# Reshaping a minibinder for the ribonuclease P protein component

The starting design is an 89-residue helical minibinder against the ribonuclease P protein component from Actinomycetes. All structures and outcomes here are predictions, with no affinity measurements behind them.

Target sequence: MLDADHRLRDPDSFRAASRRGQRAGSRMIVTHLLLPDEQQVLGVSGNPAQVGFVVSKAVGVAVVRNRVKRRLRHALRERITLLPSGAVLVVRAQPGAATASYPELVAELDRCLQRVGVASERRLEAR

Starting binder: SLEEEAASLPNPNSRVAKALRAMIRLIRIGERGEMSPLQVAQEANAIAVYFAKHIEREAEAGKISEERARRLYELMMREKREIVERAAQ

Structure prediction before any mutation:
């Protein structure tokens, strides 16, 4: 389970990440990542990354939604070191998450995180 | 080395230079035990993301050669990987 320092609780931060964060999506999940300001990064601020989860009623009944949320939290706990300090990550479950196996869910989470620049190394593009 | 590359940049006030110095400071903070390995890894990731954005911009603007930008990128990502790997152990 994610520790309390990494739980996103602020509604304004949820909205900011959803509106201004970099989005990566799949049929199983959508991630929004809002990166910290330049001053926070260069100052080495020490602020932990924060993660919030959204599982809509479209995913299924409460038992299914709770299982999906628990799986996503577990997957994120093992990846918390990869998140940028000061970032706000919102993970939204889509209906496809209800029938996904855990390995499928983890693979899609990693793919989404890579697309928003977390845990990926990018070559400098030749243009 | 990271210190050698930071010292050799023509503009010490560039965002690229600032990011290199932030990583150097972070490494020293971690060596002194002033920040948990988890938090050091998150800081390294923040600096690395910022650096990657601005090294790309400087190369596109012709302020740094594409070859040097690639070398600096690879060096910075190696330092970040080592920090993240140590935190996972």
């Amino acid at each position: 389970m994610l520790d309390a320092d990494h739980r996103l609780r602020d509604p304004d931060s949820f909205r900011a990440a959803s509106r201004r964060g970099q989005r990566a999506g799949s049929r199983m999940i959508v991630t929004h990542l809002l990166l910290p300001d330049e001053q926070q990064v260069l100052g080495v601020s020490g602020n932990p990354a924060q993660v919030g989860f959204v599982v809509s009623k479209a995913v299924g009944v409460a038992v299914v939604r709770n299982r999906v949320k628990r799986r996503l939290r577990h997957a994120l706990r093992e990846r918390i070191t990869l998140l940028p300090s000061g970032a706000v990550l919102v993970v939204r479950a889509q209906p496809g998450a209800a029938t996904a196996s855990y390995p499928e869910l983890v693979a899609e989470l990693d793919r989404c995180l890579q697309r928003v620049g977390v845990a990926s190394e990018r070559r400098l593009e030749a243009r | 080395s990271l210190e050698e590359e930071a010292a050799s940049l023509p503009n010490p006030n560039s965002r690229v230079a600032k990011a290199l110095r932030a990583m150097i400071r972070l490494i020293r903070i971690g060596e002194r035990g002033e920040m948990s390995p988890l938090q050091v890894a998150q800081e390294a990731n923040a600096i690395a993301v910022y650096f990657a954005k601005h090294i790309e911009r400087e190369a596109e603007a012709g302020k740094i050669s594409e070859e040097r930008a690639r070398r600096l990128y690879e060096l910075m990502m190696r330092e970040k990987r080592e920090i993240v790997e140590r935190a996972a152990q």

Binder helix 3 forms the middle of the interface, running along target residues Ile80 to Ser85 and the loop around target Val44. Helix 2 rests against target Leu42 and forms a salt bridge with target Glu38, while helix 4 meets the target's tail at Glu121 and Arg122. Each variant is built from, and compared with, the best design so far, called the template.

## L2F+E43K+V49M

Binder Leu2, in helix 1, has no lasting target contact. In helix 3, Glu43 touches target Val44 and hydrogen-bonds to target Ser85 and the Gly46 backbone, while Val49 meets target Leu35. The combination is predicted to be advantageous and becomes the template.

Lys43 hydrogen-bonds to the target backbone at Gln40, Val41, Gly43 and Ser45, plausibly because its ammonium group suits the loop's carbonyl oxygens. Met49 additionally reaches target Pro84 and Gly117, and Phe2 stays unengaged. No mutation can be credited alone.

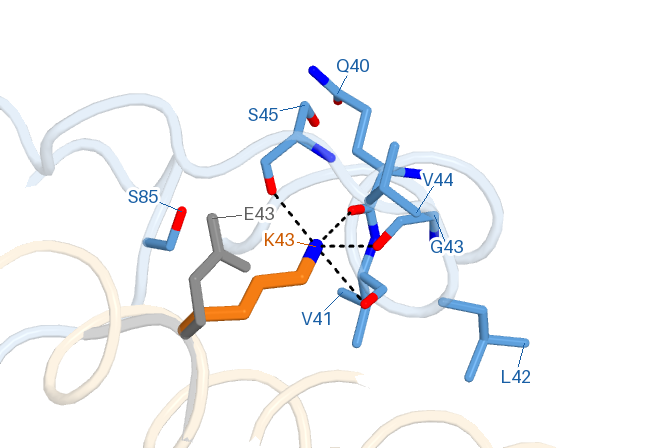
E43K beside target residues Gln40 to Ser45 and Ser85, with the old side chain gray, the new one orange and target residues blue. The close-ups each come from a single predicted structure, whose polar contacts are dashed; a bond that most other predictions lack is treated as absent in the text.

## Q42K+A46I

In helix 3, binder Gln42 hydrogen-bonds to target His6 and the backbone of target Ala49 and Ile80, while Ala46 sits against target Pro84. Replacing both is predicted to be severely damaging.

No reliable binding arrangement emerges. Lysine cannot both donate and accept hydrogen bonds as an amide does, and isoleucine may crowd the proline.

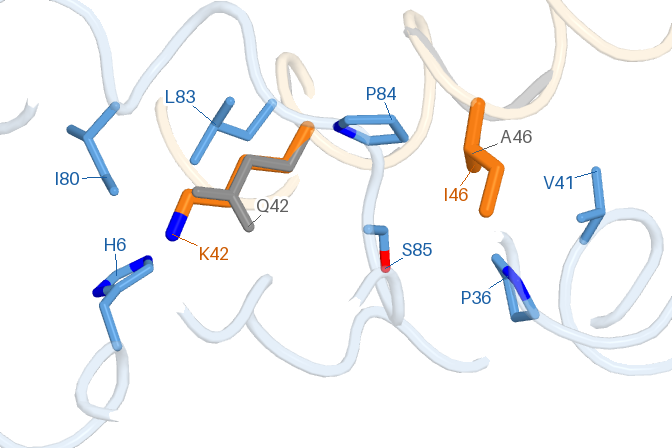
Q42K+A46I overlaid on the template's pose, near target His6, Ile80 and Pro84.

## K53R+Y73H

Binder Lys53, in helix 3, has no regular partner. Tyr73, in helix 4, lies against target Arg122 and bonds to its backbone. The pair is predicted to be tolerated, with no clear gain, so the template stays.

Arg53 grazes target Leu35, and His73 settles against target Leu124, suggesting that the tyrosine's hydrogen bond is dispensable.

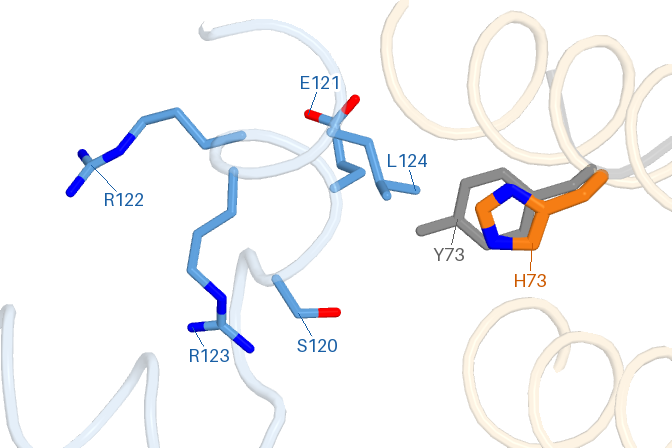
Y73H beside target residues Ser120 to Leu124.

## A41S+Q42F+K43Q

Binder Ala41 brushes target Thr81, Gln42 bonds to target His6 and nearby backbone, and Lys43 holds the target's Gln40 to Ser45 loop. The predicted effect of changing all three is highly damaging.

Ser41 finds no partner, Phe42 only skims target Leu83 and Pro84, and Gln43 bonds to the loop only at target Val41. Loss of the polar network is the likely cause.

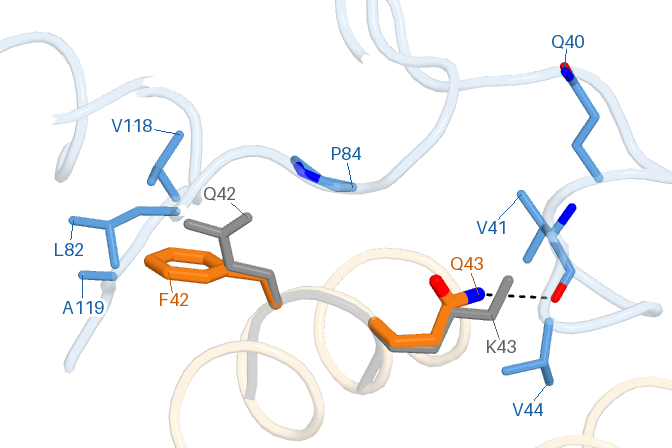
Q42F+K43Q near target Val41, Val44 and Pro84, with the old binder overlaid on the new pose.

## L38S+Y73F

Binder Leu38, early in helix 3, covers target Ile80 and Thr81, and Tyr73 bonds to the target's Arg122 backbone. This variant is predicted to be strongly damaging.

Ser38 scarcely reaches its neighbours, binder Gln42 loses its bond to target Ile80, and Phe73 contacts target Leu124. Since histidine was accommodated at position 73, the missing leucine is the likelier problem.

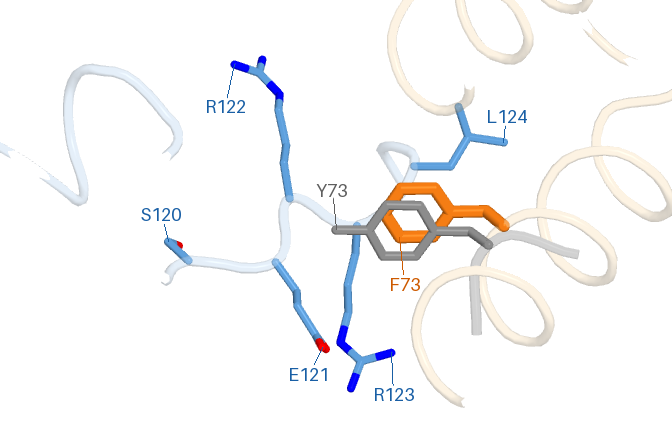
Y73F alongside the target's Ser120 to Leu124 segment.

## M49V+Y73H

Binder Met49, which spans target Leu35, Pro84 and Gly117, reverts to valine, while Tyr73, beside target Arg122, becomes histidine. Both together are predicted to be tolerated, and neither is carried forward.

Val49 retains only target Leu35. His73 meets target Glu121 and Leu124, and binder Met77 also reaches that glutamate, perhaps offsetting the lost packing.

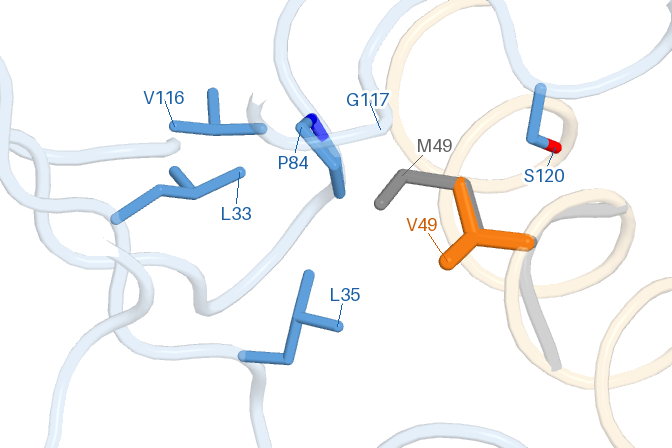
M49V among target Leu35, Pro84 and Gly117.

## M49V+I55V

Binder Met49, against target Leu35, Pro84 and Gly117, is shortened again, now alongside Ile55, a helix 3 residue without stable target contact. The prediction is neutral, leaving the template unchanged.

Val49 touches target Leu35 and Val118, and Val55 just reaches target Leu124. Methionine's extra length therefore seems unnecessary.

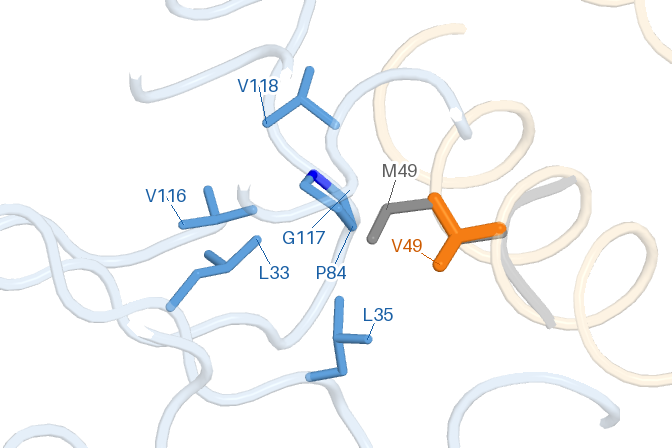
M49V with target Leu35, Pro84 and Val118.

## K80R+A88Q

In helix 4, binder Lys80 lightly touches target Ala119, and Ala88 has no consistent contact. These mutations are predicted to be advantageous, and both enter the template.

Arg80 forms a salt bridge with target Glu121, and Gln88 hydrogen-bonds to target Thr81. Binder Asn45 also gains a bond to the target's Leu83 backbone. Either new side chain, or both, may help secure helix 4.

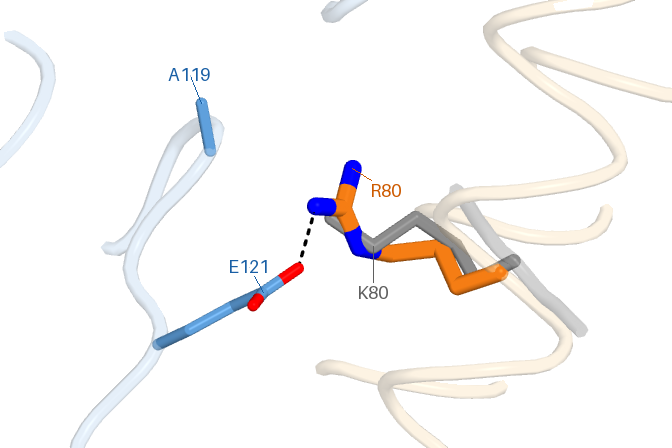
K80R beside target Ala119 and Glu121.

## K43Q+A46Y

Binder Lys43 bonds to the target loop around Gly43, and Ala46 rests on target Pro84. Changing them is predicted to be damaging.

Gln43 keeps part of the loop network and bonds to target Ser85. Tyr46 reaches target Leu35, Pro36 and Val41, but binder Lys18 and Ala22 let go of target Leu42. The large ring may win its contacts at the expense of existing ones.

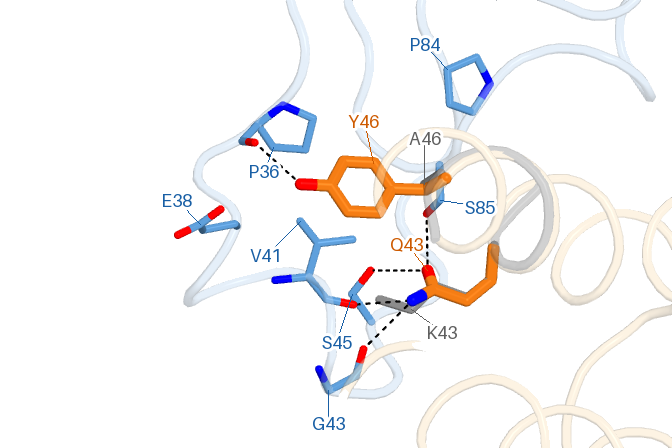
K43Q+A46Y near target Pro36, Val41, Gly43 and Pro84.

## L38E+Y73A+Q88E

Binder Leu38 lies over target Ile80 and Thr81, Tyr73 contacts target Arg122 and Leu124, and Gln88 bonds to target Thr81. A damaging effect is predicted for this set.

Glu38 bonds to target His6 and Glu88 keeps the threonine bond, but Ala73 disengages, and binder Glu56 loses its salt bridge to target Arg122. Reduced packing and the cost of partly burying new charges could both contribute.

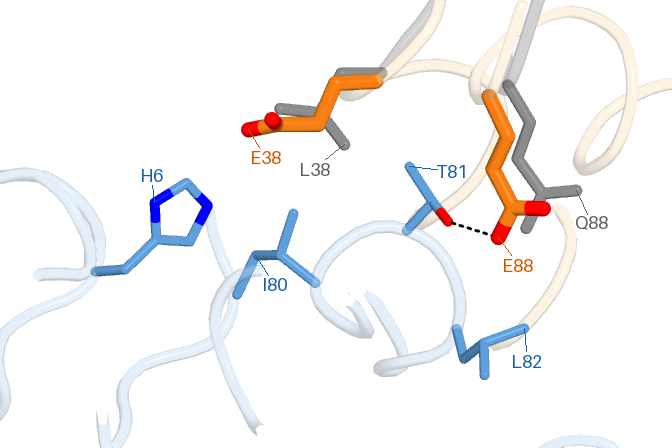
L38E+Q88E with target His6, Ile80, Thr81 and Leu82.

## A22F+I47G

Binder Ala22, in helix 2, touches target Leu42, while Ile47, in helix 3, grazes target Val41. The variant is predicted to be severely damaging.

Phe22 adds contact with target Gly43, but binder Lys43 loses its bonds to target Gln40 and Val41. The ring may displace the loop, and glycine may destabilize helix 3.

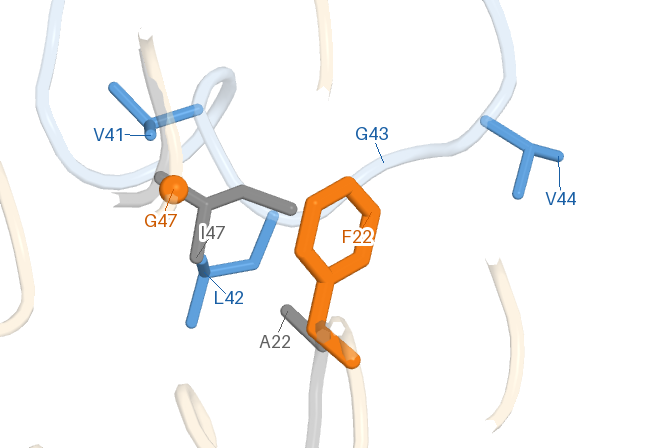
A22F+I47G against target residues Val41 to Val44.

## Y73Q+M77N

Binder Tyr73 engages target Arg122 and Leu124, and Met77, a turn along helix 4, leans on target Glu121. Amides at both positions are predicted to be tolerated, though they are not retained.

Neither maintains target contact, and binder Glu56 loses its salt bridge. This patch apparently contributes little, perhaps because the target's tail is mobile.

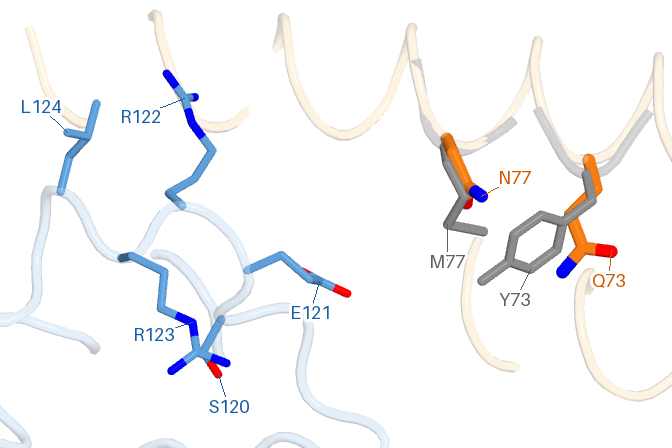
Y73Q+M77N beside target residues Ser120 to Leu124.

## Q42R+K43R+M49Y

Binder Gln42 links target His6, Ala49 and Ile80, Lys43 grips the target's Gly43 loop, and Met49 covers target Leu35, Pro84 and Gly117. Enlarging all three is predicted to be highly damaging.

The binder shifts. Arg42 bonds to the target's Thr81 backbone in place of those glutamine partners, and binder Leu38 loses its packing. Arg43 still engages the loop and Tyr49 keeps methionine's neighbours, so position 42 is the leading suspect.

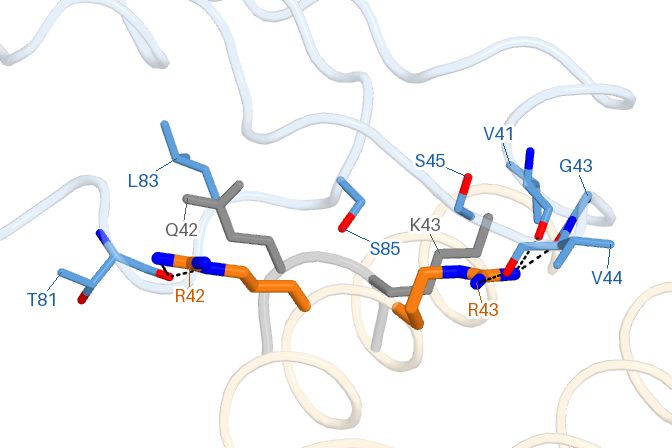
Q42R+K43R near target Val41, Gly43, Thr81 and Ser85.

## Q42Y+M49L+A87L

Binder Gln42, bonded to target His6, changes along with Met49, on target Leu35, and Ala87, which brushes target Thr81 from helix 4. The predicted result is severely damaging.

The complex cannot be modelled with confidence, so the new contacts are unknown. A poor fit for tyrosine in the amide's place would agree with the other replacements at position 42.

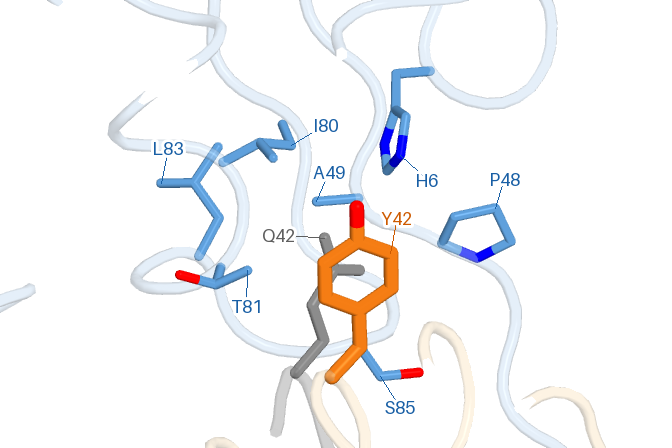
Q42Y among target His6, Ala49, Ile80 and Ser85.

## M49Q+R70F+Q88L

Binder Met49 occupies the patch around target Leu35. In helix 4, Arg70 skims target Leu124, and Gln88 bonds to target Thr81. Together, the mutations are predicted to be strongly damaging.

No dependable placement is found. Glutamine would put a polar group on a nonpolar patch, and leucine cannot bond to the threonine hydroxyl, but the cause remains unresolved.

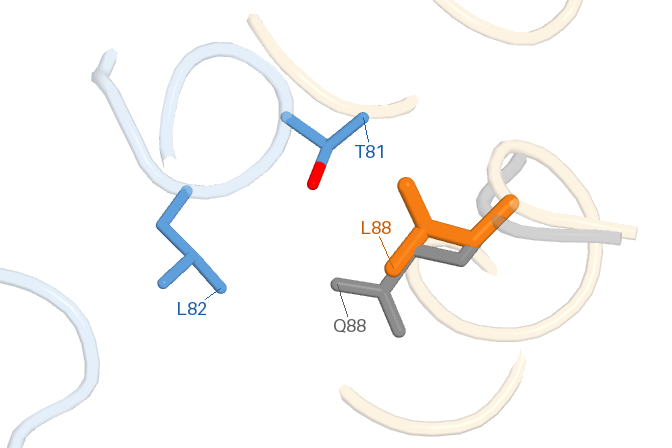
Q88L overlaid on the template's pose, beside target Thr81 and Leu82.

## I47R+A69E

Binder Ile47 and, in helix 4, Ala69 make only glancing contact with target Val41 and Leu124, respectively. Introducing charges here is predicted to be very damaging.

The binding geometry becomes uncertain, and those faint original contacts do not explain why. Both variants that replace Ile47 fare badly, so it may support the binder's own fold.

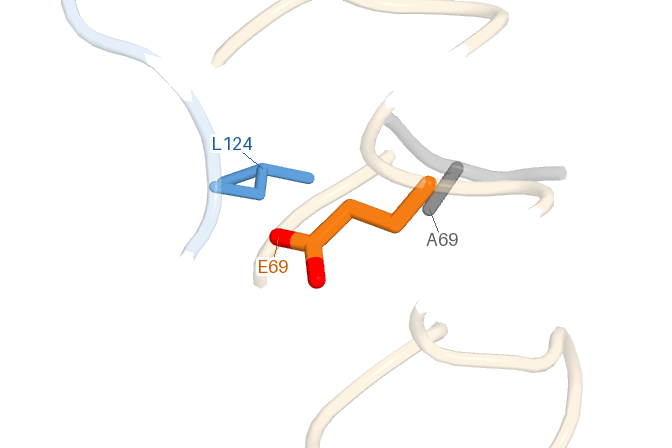
A69E overlaid on the template's pose, near target Leu124.

## K43E+M49V+Q88A

Three binder residues return to their starting identities: Lys43 at the target's Gly43 loop, Met49 at target Leu35, and Gln88 at target Thr81. The reversal is predicted to be damaging.

Glu43 recovers its bonds to target Gly46 and Ser85 in place of lysine's network, Val49 touches only target Leu35, and Ala88 disengages. Because valine was accommodated earlier, the cost probably lies at position 43, 88 or both.

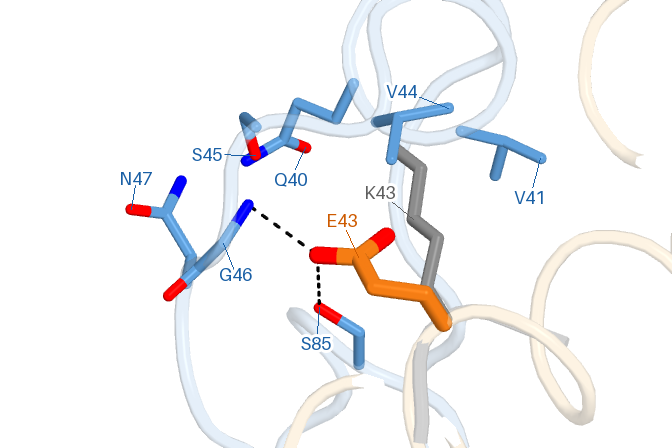
K43E with target Gln40, Val41, Gly46 and Ser85.

## L38V+A41V+Y50H

Binder Leu38 and, more lightly, Ala41 touch target Thr81. Farther along helix 3, Tyr50 hydrogen-bonds to target Glu38 and lies against target Val41 and Leu42. This combination is predicted to be severely damaging.

There is no trustworthy model of the complex. Branched valines may suit the helix poorly, and histidine may not fill tyrosine's space.

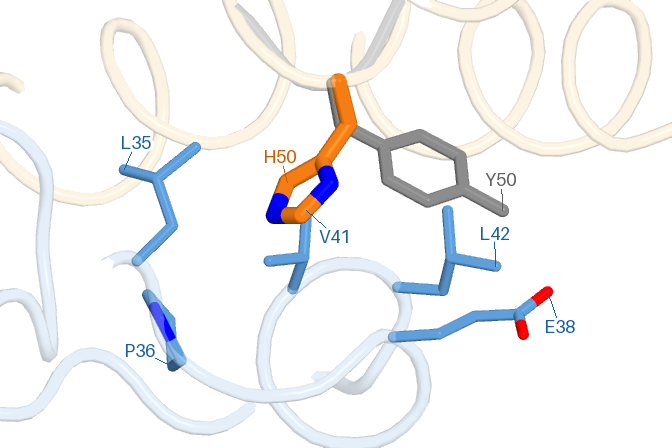
Y50H overlaid on the template's pose, near target Glu38, Val41 and Leu42.

## L38K+Y50F

Binder Leu38 covers target Ile80 and Thr81, and the Tyr50 hydroxyl bonds to target Glu38. The pair is predicted to be damaging.

Lys38 retains only target Thr81, to which binder Gln88 no longer bonds. Phe50 preserves the ring's packing without its hydrogen bond. Either site could account for the decline.

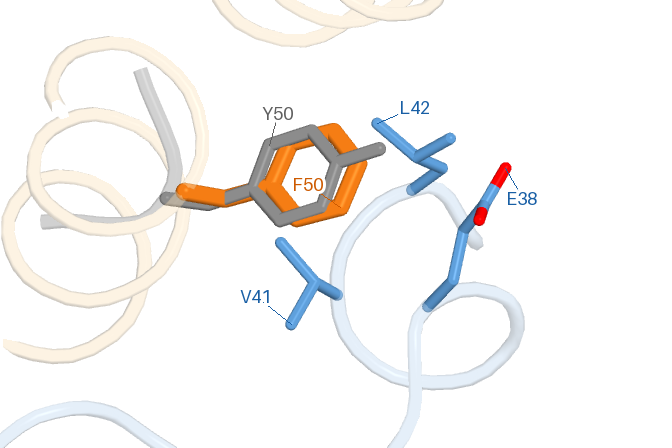
Y50F beside target Glu38, Val41 and Leu42.

## L2F+E43K+V49M+K80R+A88Q: what this target favors

The best design carries these five mutations and is predicted to be far better than the start, with a confidently modelled interface.

Final binder: SFEEEAASLPNPNSRVAKALRAMIRLIRIGERGEMSPLQVAQKANAIAMYFAKHIEREAEAGKISEERARRLYELMMRERREIVERAQQ

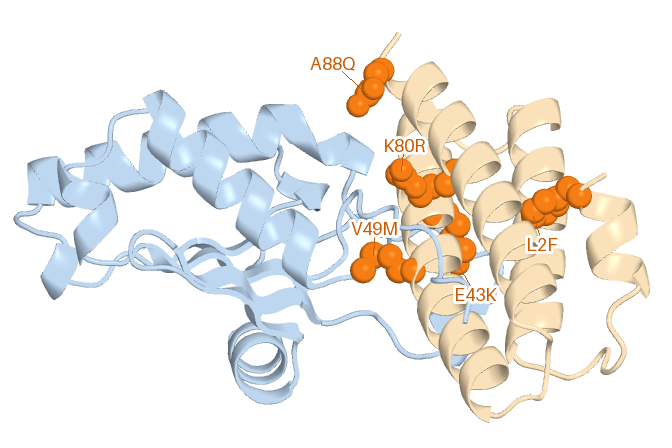
The final complex, with the target pale blue, the binder pale orange and side chains that differ from the start as orange spheres.

Because mutations came in groups, preferences at single positions are inferences. The predictions favor a binder whose helix 3 hydrogen-bonds to the target's backbone, through amides at Gln42 and Asn45 and an ammonium group at Lys43. Around these, they favor nonpolar Leu38, small Ala46, an intact Ile47, and Tyr50 for both its ring and its bond to target Glu38. Binder position 49 accepts either methionine or valine.

On the flanks, the predictions favor keeping helix 2 against target Leu42, and pairing binder Arg80 with target Glu121 and binder Gln88 with target Thr81. Binder positions 73 and 77 appear permissive. The changes to avoid are replacing binder Gln42, Leu38, Ile47 or Tyr50, and adding bulk at Ala22 or Ala46, even when the larger side chain makes new contacts.